# Substitutions in a nanobody designed against a LytR C-terminal domain

The target was a LytR C-terminal domain-containing protein from Ignavibacteria, possibly a single domain of the full protein. The site spanned helices and loops, combining hydrophobic side chains with polar and charged ones.

Target sequence: MSYNLYSKLLPFNSGNKEIISTNSPTTKIQVEVLNGCGVSGIANRLTDFLREKSFDVVNMGNYRSFEIDNSIVIDRSGKLIYAQVIADSIGLNRSNIIQQINKEYLLDVTIILGNDYSQLVPLKKRS

Starting nanobody sequence: QVQLQESGGGLVQAGGSLRLSCKASGIISSIGMMTWYRQAPGKERELVALILRDGIAATVDSVKGRFTISRDNVQNTVYLEMNNLKPEDTAVYYCNAGDPRRKTEYWGQGTQVTVSS

Predicted structure:
């Protein structure tokens, strides 16, 4: 079975139209935000920031551990450029990107907020 | 509804430069991320570069250091500055604009870039 993501981008040509999965949003980077540090409301604050930047936050919740020291950006879809843009948007070093591809998640990027959350651009304290 | 108009394509010698433009018009207040794609003959369309409304941008590794994406939010135009062009860059280049509020996207008609050796 081909999962070719680029085939979902072809249907704008009426002469070559194929039926493409209708639930795959091709216009936005789909993001999951997980709280890995246990600070109440921190995932909501990041989600508000991401939505203002036109990212599609499709899931928000707690990571299975609150002991994450350094925030992580996970490439889920194989489009590393999406993870890079996310990392840059929140001020996270691109070296904190890891790839754990799983197309069945139907999302592009997972963010796990760690105990370093206050160093991230949208979550910095003033002054 | 949004219209995208690409321009700046053409024929160029290897090592040369081109600057592509994509002007957005219409009801554009909710347009966010803008993306350049390209499609070479017989190949699938591929992402080349993207830029957010605030100017945060990225390019794929194959064009890193040679292509620069930028945007002018006053003129609602996105640029792809292509330097040190190679025959492998030959493709139709498409502009894409995402509209997260309307859950849709828009495509231009494409502009041909041909790099001769």
């Amino acid at each position: 079975m081909s999962y070719n993501l680029y085939s979902k981008l072809l249907p704008f040509n009426s002469g070559n139209k194929e039926i493409i999965s209708t639930n795959s949003p091709t216009t936005k980077i789909q993001v999951e935000v997980l709280n890995g540090c246990g600070v109440s409301g921190i995932a909501n604050r990041l989600t508000d920031f991401l939505r203002e930047k036109s990212f599609d936050v499709v899931n928000m919740g707690n990571y299975r551990s609150f002991e994450i020291d350094n925030s992580i950006v996970i490439d889920r879809s194989g489009k590393l450029i999406y993870a890079q843009v996310i990392a840059d948007s929140i001020g996270l070093n691109r070296s904190n990107i890891i790839q754990q591809i799983n197309k069945e998640y139907l999302l592009d990027v997972t963010i796990i907020l760690g105990n370093d959350y206050s160093q991230l651009v949208p979550l910095k304290k003033r002054s | 509804q949004v219209q995208l108009q690409e321009s700046g394509g053409g024929l160029v010698q290897a090592g040369g430069s081109l600057r592509l433009s994509c002007k957005a018009s219409g009801i554009i207040s909710s347009i966010g991320m803008m993306t350049w794609y390209r499609q070479a003959p017989g190949k699938e369309r591929e992402l080349v570069a993207l830029i957010l409304r605030d100017g945060i941008a990225a390019t794929v590794d194959s064009v890193k250091g040679r292509f620069t994406i930028s945007r002018d939010n006053v003129q609602n135009t996105v640029y792809l500055e292509m330097n040190n062009l190679k025959p492998e860059d030959t493709a139709v280049y498409y502009c894409n604009a995402g509209d997260p509020r309307r859950k849709t996207e828009y495509w231009g008609q494409g502009t041909q870039v041909t790099v001769s050796s």

All structures and binding effects described here were predicted by computation, and none is an experimental finding.

In the starting model, the binder's L47, L50, L52 and A58 covered a hydrophobic patch formed by target F55, I81, Y82 and V85. In CDR2, binder I56 lay against target D88 and S89, and binder D54 formed a salt bridge with target K53. Binder M33, P100 and E105 met the target loop from T27 to I29, with P100 also reaching target S54.

Each variant was made from the template, meaning the best design up to that point.

## M33I and A57Y

The predicted outcome of M33I with A57Y was a gain in binding. In CDR1, methionine had touched only target I29, whereas isoleucine also reached S54 and F55 in a shifted pose. In CDR2, tyrosine only grazed target V85, D88 and R94, little more than alanine had done. The branched isoleucine may have fitted better between the target loops, though neither substitution was tested alone. Both were carried forward.

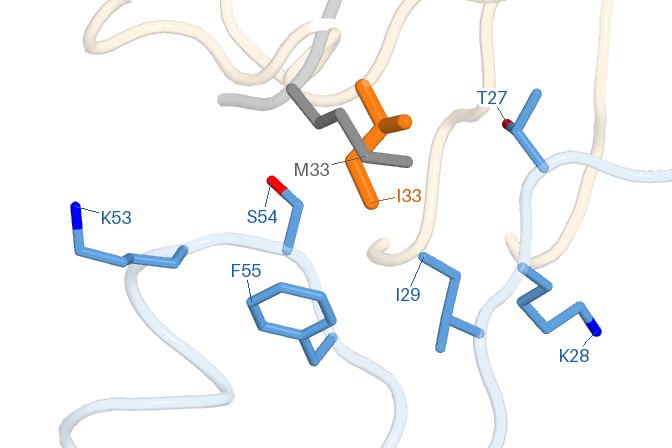
M33I is shown near target I29, S54 and F55, with the old side chain gray, the new one orange and target residues blue. These views use one predicted model apiece and draw its polar contacts as dashes; the text counts only contacts that most of the models share.

## T35L, I56L, G98D and K103F

Modelling T35L, I56L, G98D and K103F together suggested much poorer binding. Binder I56 had rested on target V85, D88 and S89, while the other three positions had made marginal contact at most. The variant could not be placed reliably on the target. Reshaping residue 56 or crowding the binder's own loops might have been responsible, but the effects could not be separated. The template was kept.

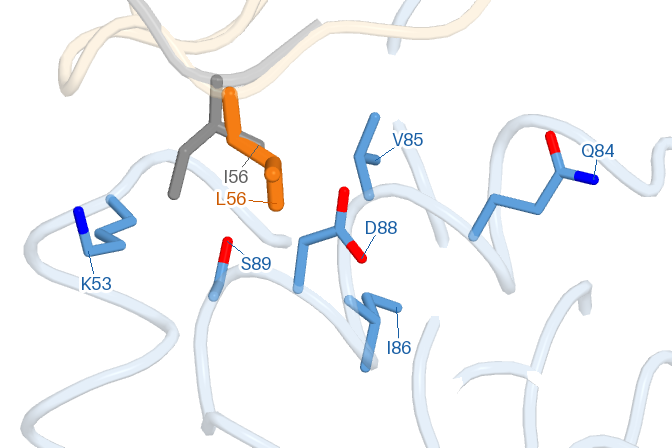
I56L is overlaid on the template's pose near target V85, D88 and S89.

## E105D

The modelled interaction of the E105D variant gained strength over the template. This CDR3 glutamate had hydrogen-bonded to the backbone of target T27. Aspartate kept that bond, added another to T27 and packed against it. The pose shifted, bringing binder Y37 and W107 onto T27 and giving binder R102 a backbone hydrogen bond with target K28. The shorter side chain probably let the target loop sit closer. E105D joined the template.

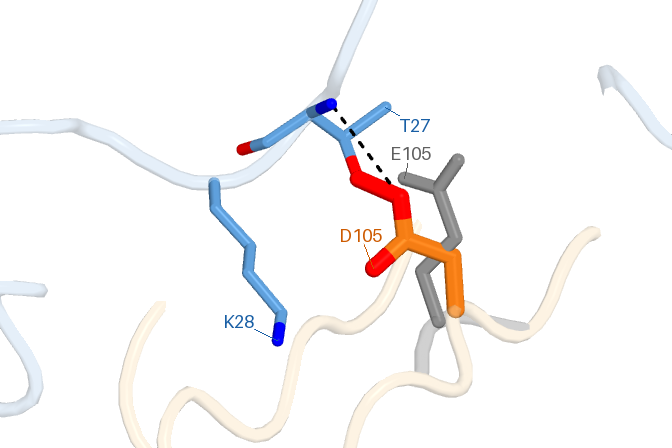
E105D is shown beside target T27 and K28, with the previous binder overlaid on the new pose.

## G32L, L50I, I56F and D99A

In this binder, G32L, L50I, I56F and D99A were predicted to reduce binding sharply. Binder L50 and I56 had covered the target helix between I81 and S89, while binder G32 and D99 had only brushed target S54 and K28, respectively. No dependable complex emerged. A phenylalanine ring may have been too bulky against the helix, although any of the four could have contributed. None was retained.

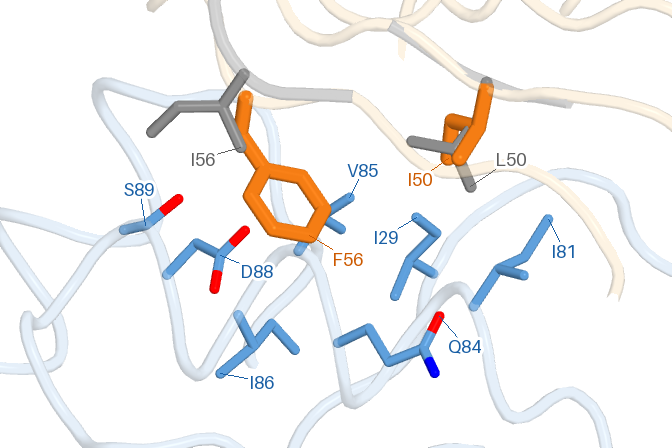
I56F and L50I are overlaid on the template's pose near target I81, V85, D88 and S89.

## L52T

Once L52T was made, the binder was expected to grip the target far more loosely than the template did. The CDR2 leucine had leaned on target F55, and with threonine the binding pose became uncertain. A shorter, more polar side chain presumably could not cover that hydrophobic surface. Leucine stayed.

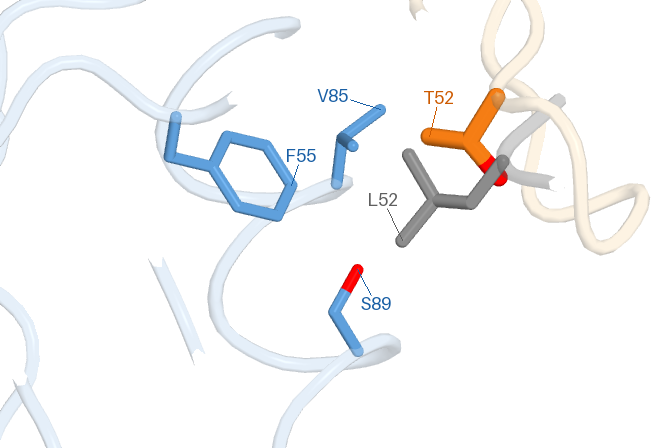
L52T is shown with target F55, V85 and S89.

## L50I

The computed outcome of L50I was no real change in binding. Leucine had contacted target I81, Y82 and V85, and isoleucine kept I81 and Y82. As the pose moved, binder L52 picked up V85, while binder I33 lost target I29 and binder W107 lost target T27. The helix apparently accepted either aliphatic shape, with the rearrangements roughly cancelling. The template was left as it was.

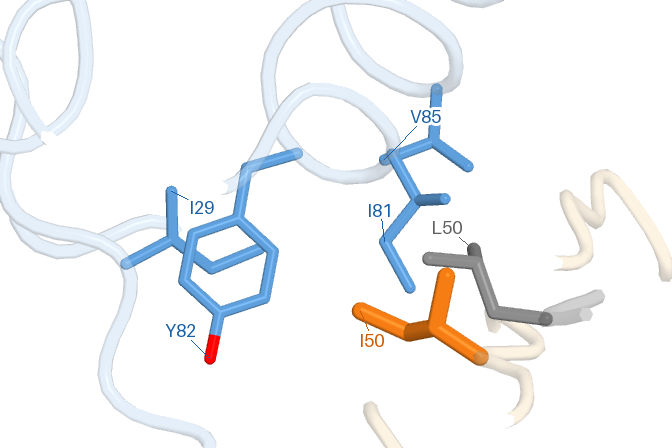
L50I is shown with target I29, I81, Y82 and V85.

## L52R and Y57F

The prediction for L52R with Y57F suggested far poorer binding. Binder L52 had sat against target F55, and binder Y57 had skimmed target V85, D88 and R94. The variant found no convincing position on the target. Arginine seemed the likelier cause, since it put a charge on a hydrophobic surface at a position already sensitive to substitution, but Y57F was not tested separately. Both were dropped.

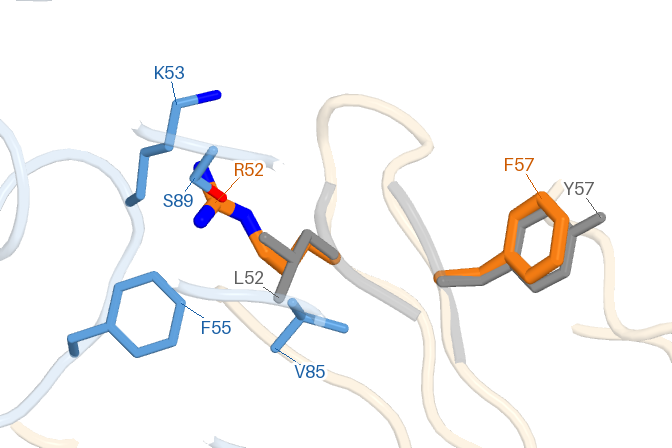
L52R and Y57F are overlaid on the template's pose near target K53, F55, V85 and S89.

## G98L

The interaction made by the G98L variant was predicted to gain strength over the template. Glycine at this CDR3 position had made no lasting contact, whereas leucine lay against target K28. Lysine has a long hydrocarbon stem, and covering it may have outweighed the contacts given up: binder I33 with target F55, and the backbone hydrogen bond between binder R102 and target K28. G98L was carried forward.

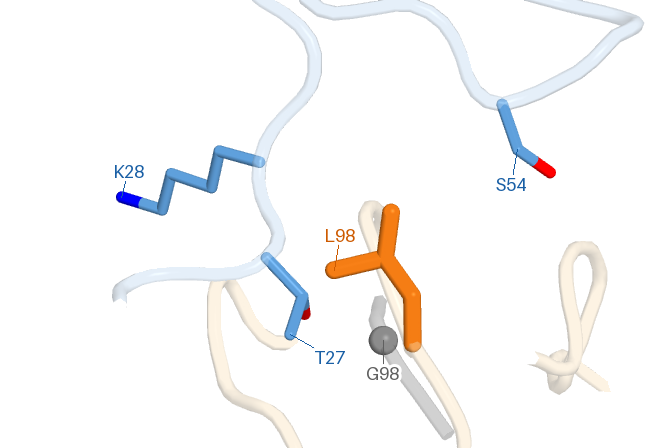
G98L is shown with target T27, K28 and S54.

## N96I

In this binder, N96I greatly reduced predicted binding. The CDR3 asparagine had hydrogen-bonded to target T27 and packed against it, but isoleucine made no consistent contact. The pose shifted, separating binder Y37 and W107 from T27 and binder L47 from target K79. A branched, nonpolar residue seemed unable to seat the threonine and its loop as asparagine had. N96 was kept.

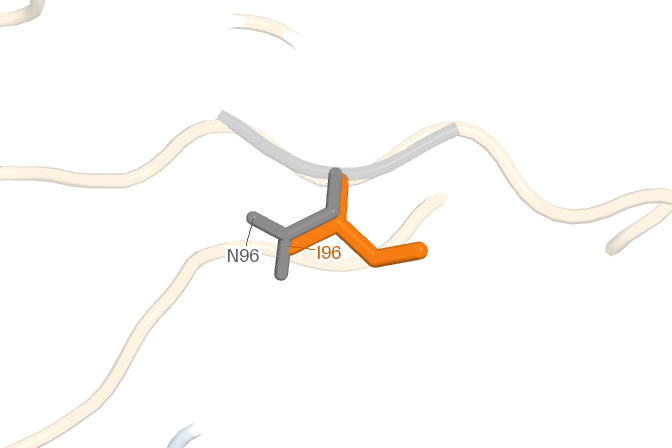
N96I is shown with the previous binder overlaid on the new pose and no target residue near enough to draw.

## Y57V

With Y57V in place, the binder was expected to hold the target much more loosely. In the current template, binder Y57 made a backbone hydrogen bond with target R94. Valine had no stable contact, and neighbouring binder I56 lost target V85. Because the bond involved backbone, the effect was probably indirect, with the beta-branched valine changing how this part of CDR2 lay. The substitution was discarded.

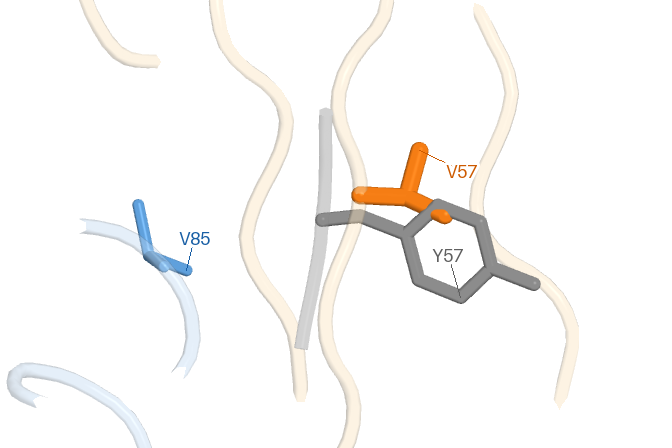
Y57V is shown with target V85.

## L52Y, D54K, A58G and D105Q

The modelled outcome of L52Y, D54K, A58G and D105Q was a large loss of binding. Binder L52 and A58 had touched target F55 and I81, respectively, binder D54 had paired with target K53, and binder D105 had hydrogen-bonded to target T27. The variant gave no trustworthy pose. Placing a lysine opposite K53 probably turned attraction into repulsion, but too much changed to blame one substitution. The template stood.

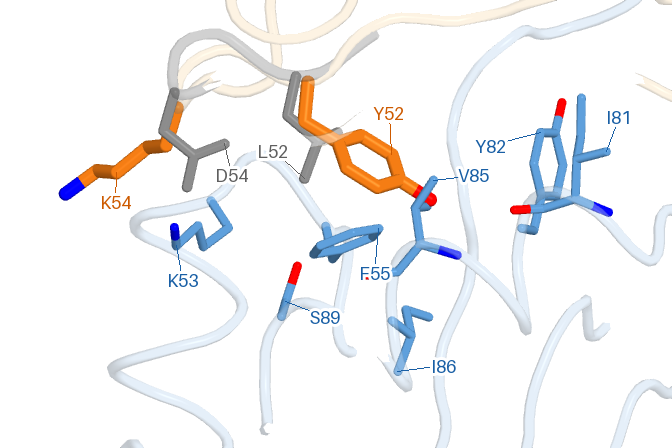
L52Y and D54K are overlaid on the template's pose near target K53, F55 and V85.

## G32N

Modelling G32N suggested better binding. The CDR1 glycine had only brushed target S54, while asparagine formed a hydrogen bond to the backbone of target K53. Binder P100 also gained a backbone hydrogen bond with target K28, though binder N96 lost its hold on target T27. The amide plausibly helped by reaching a backbone group that glycine had left unused. G32N entered the template.

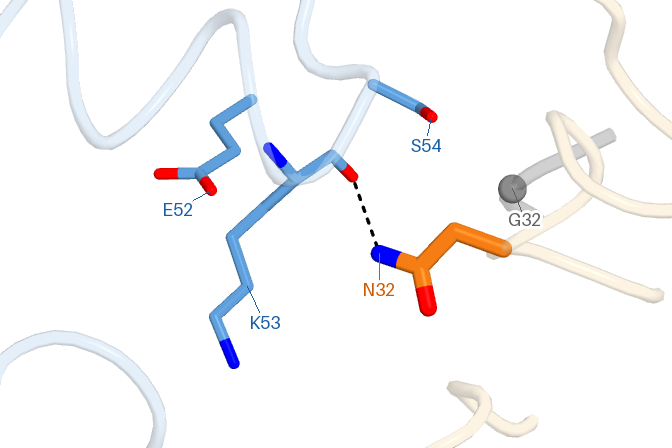
G32N is shown with target E52, K53 and S54.

## P100S

The predicted interaction of the P100S variant kept about the strength of the template. Proline in CDR3 had rested on target S54 and made the backbone hydrogen bond with target K28. Serine lost that bond but stayed against S54 and hydrogen-bonded to it, while binder N96 regained its bond to target T27. The exchange appeared to be roughly even, and proline remained.

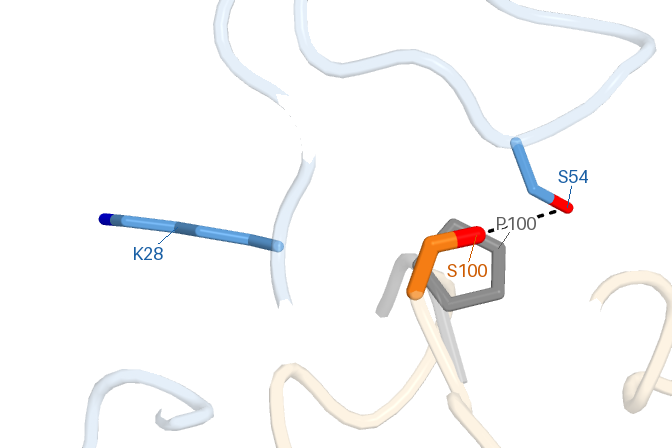
P100S is shown with target K28 and S54.

## L50I, Y57H, A58S and L98Y

In this binder, L50I, Y57H, A58S and L98Y together boosted predicted binding. Binder S58 kept alanine's contact with target I81 and added a hydrogen bond to target Q84. Binder I50 touched target I81, Y82 and V85, where the template's leucine had by then reached only I81 and V85. Binder H57 preserved the backbone bond with target R94, and binder Y98 still lay on target K28. The backbone bonds linking binder P100 to target K28 and binder D105 to target T27 disappeared.

The small hydroxyl reaching Q84 was a plausible source of the gain, particularly as L50I had been neutral in an earlier template, but no variant isolated it. All four were carried forward.

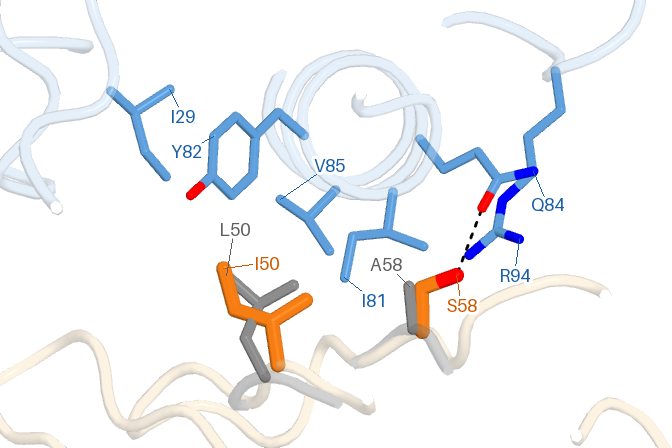
L50I and A58S are shown with target I81, Y82, Q84 and V85.

## S30N, S58N, Y98E and D105A

Once S30N, S58N, Y98E and D105A were made, the binder was expected to grip far more loosely. Binder residue 30 still grazed target S54, and N58 kept serine's contacts with target I81 and Q84. Binder E98 stayed on target K28, adding a salt bridge to it, a bond to its backbone, and packing and hydrogen bonding with T27. Binder A105, however, lost aspartate's hydrogen bond and only skimmed target I19 and T27.

Elsewhere, binder L52 regained target F55, while binder N32, L47 and I50 lost target K53, K79 and V85, respectively. Removing the aspartate may have mattered, but this mixed set of contacts did not explain so large a drop. None of the substitutions was kept.

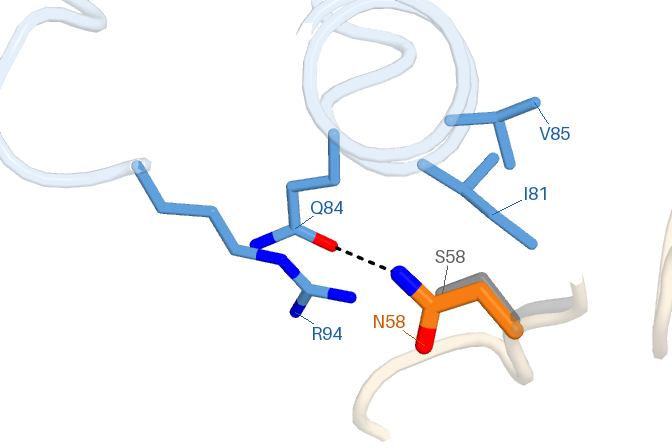
S58N is shown near target I81, Q84, V85 and R94, with the previous binder overlaid on the new pose.

## S58W

The predicted outcome of S58W was a severe loss of binding. Serine had fitted against target I81 while bonding to Q84, and the tryptophan variant had no well-defined pose. Alanine, serine and asparagine had all been accommodated here, so the indole was probably too large for the space beside the helix. Serine was retained.

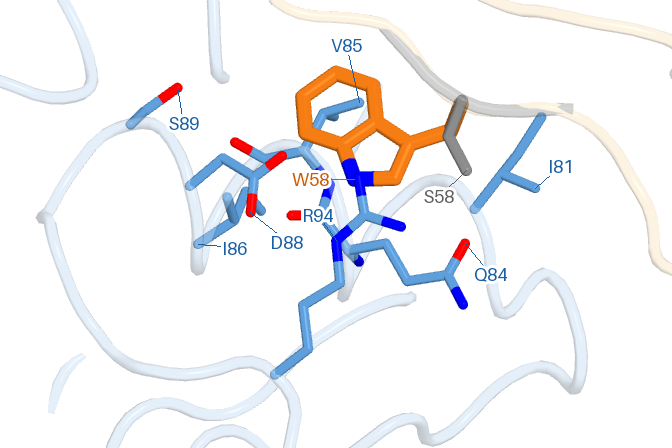
S58W is overlaid on the template's pose near target I81, Q84, V85 and R94.

## The resulting design and what the target favored

The best design carried G32N, M33I, L50I, A57H, A58S, G98Y and E105D. It was predicted to bind far better than the starting nanobody, and its interface was modelled with confidence.

Final sequence: QVQLQESGGGLVQAGGSLRLSCKASGIISSINIMTWYRQAPGKERELVAIILRDGIHSTVDSVKGRFTISRDNVQNTVYLEMNNLKPEDTAVYYCNAYDPRRKTDYWGQGTQVTVSS

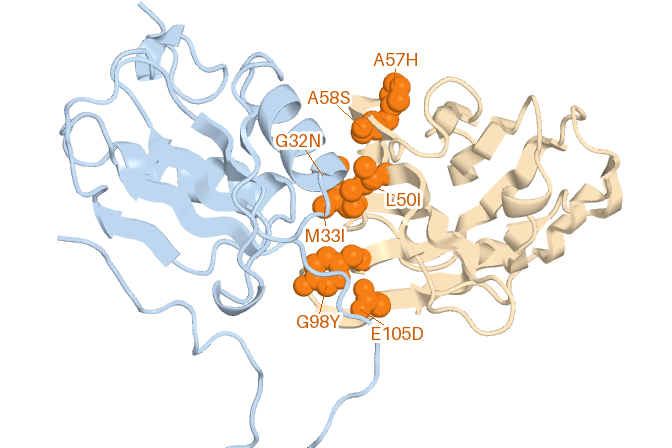
The whole final complex is shown with the target pale blue, the binder pale orange and side chains that differ from the start as orange spheres.

Over the target's F55, I81, Y82 and V85, the predictions favored medium-sized aliphatic side chains: binder I33, L47, L52 and I56, with leucine or isoleucine at 50. Beside target Q84 they favored a small residue at binder 58, where serine could hydrogen-bond. Tyrosine or histidine at binder 57 supported the backbone bond with target R94.

Around target T27, the predictions favored short polar residues, binder N96 and D105, flanked by the aromatic Y37 and W107. Leucine or tyrosine at binder 98 covered target K28, while binder N32 and D54 engaged the backbone and charge of target K53.

The clearest things to avoid, each predicted to be very costly alone, were threonine at binder 52, valine at 57, tryptophan at 58 and isoleucine at 96. Arginine or tyrosine at 52, charge reversal at 54, replacement of I56 and loss of the acid at 105 appeared only in unfavorable combinations, so the case against each was less certain.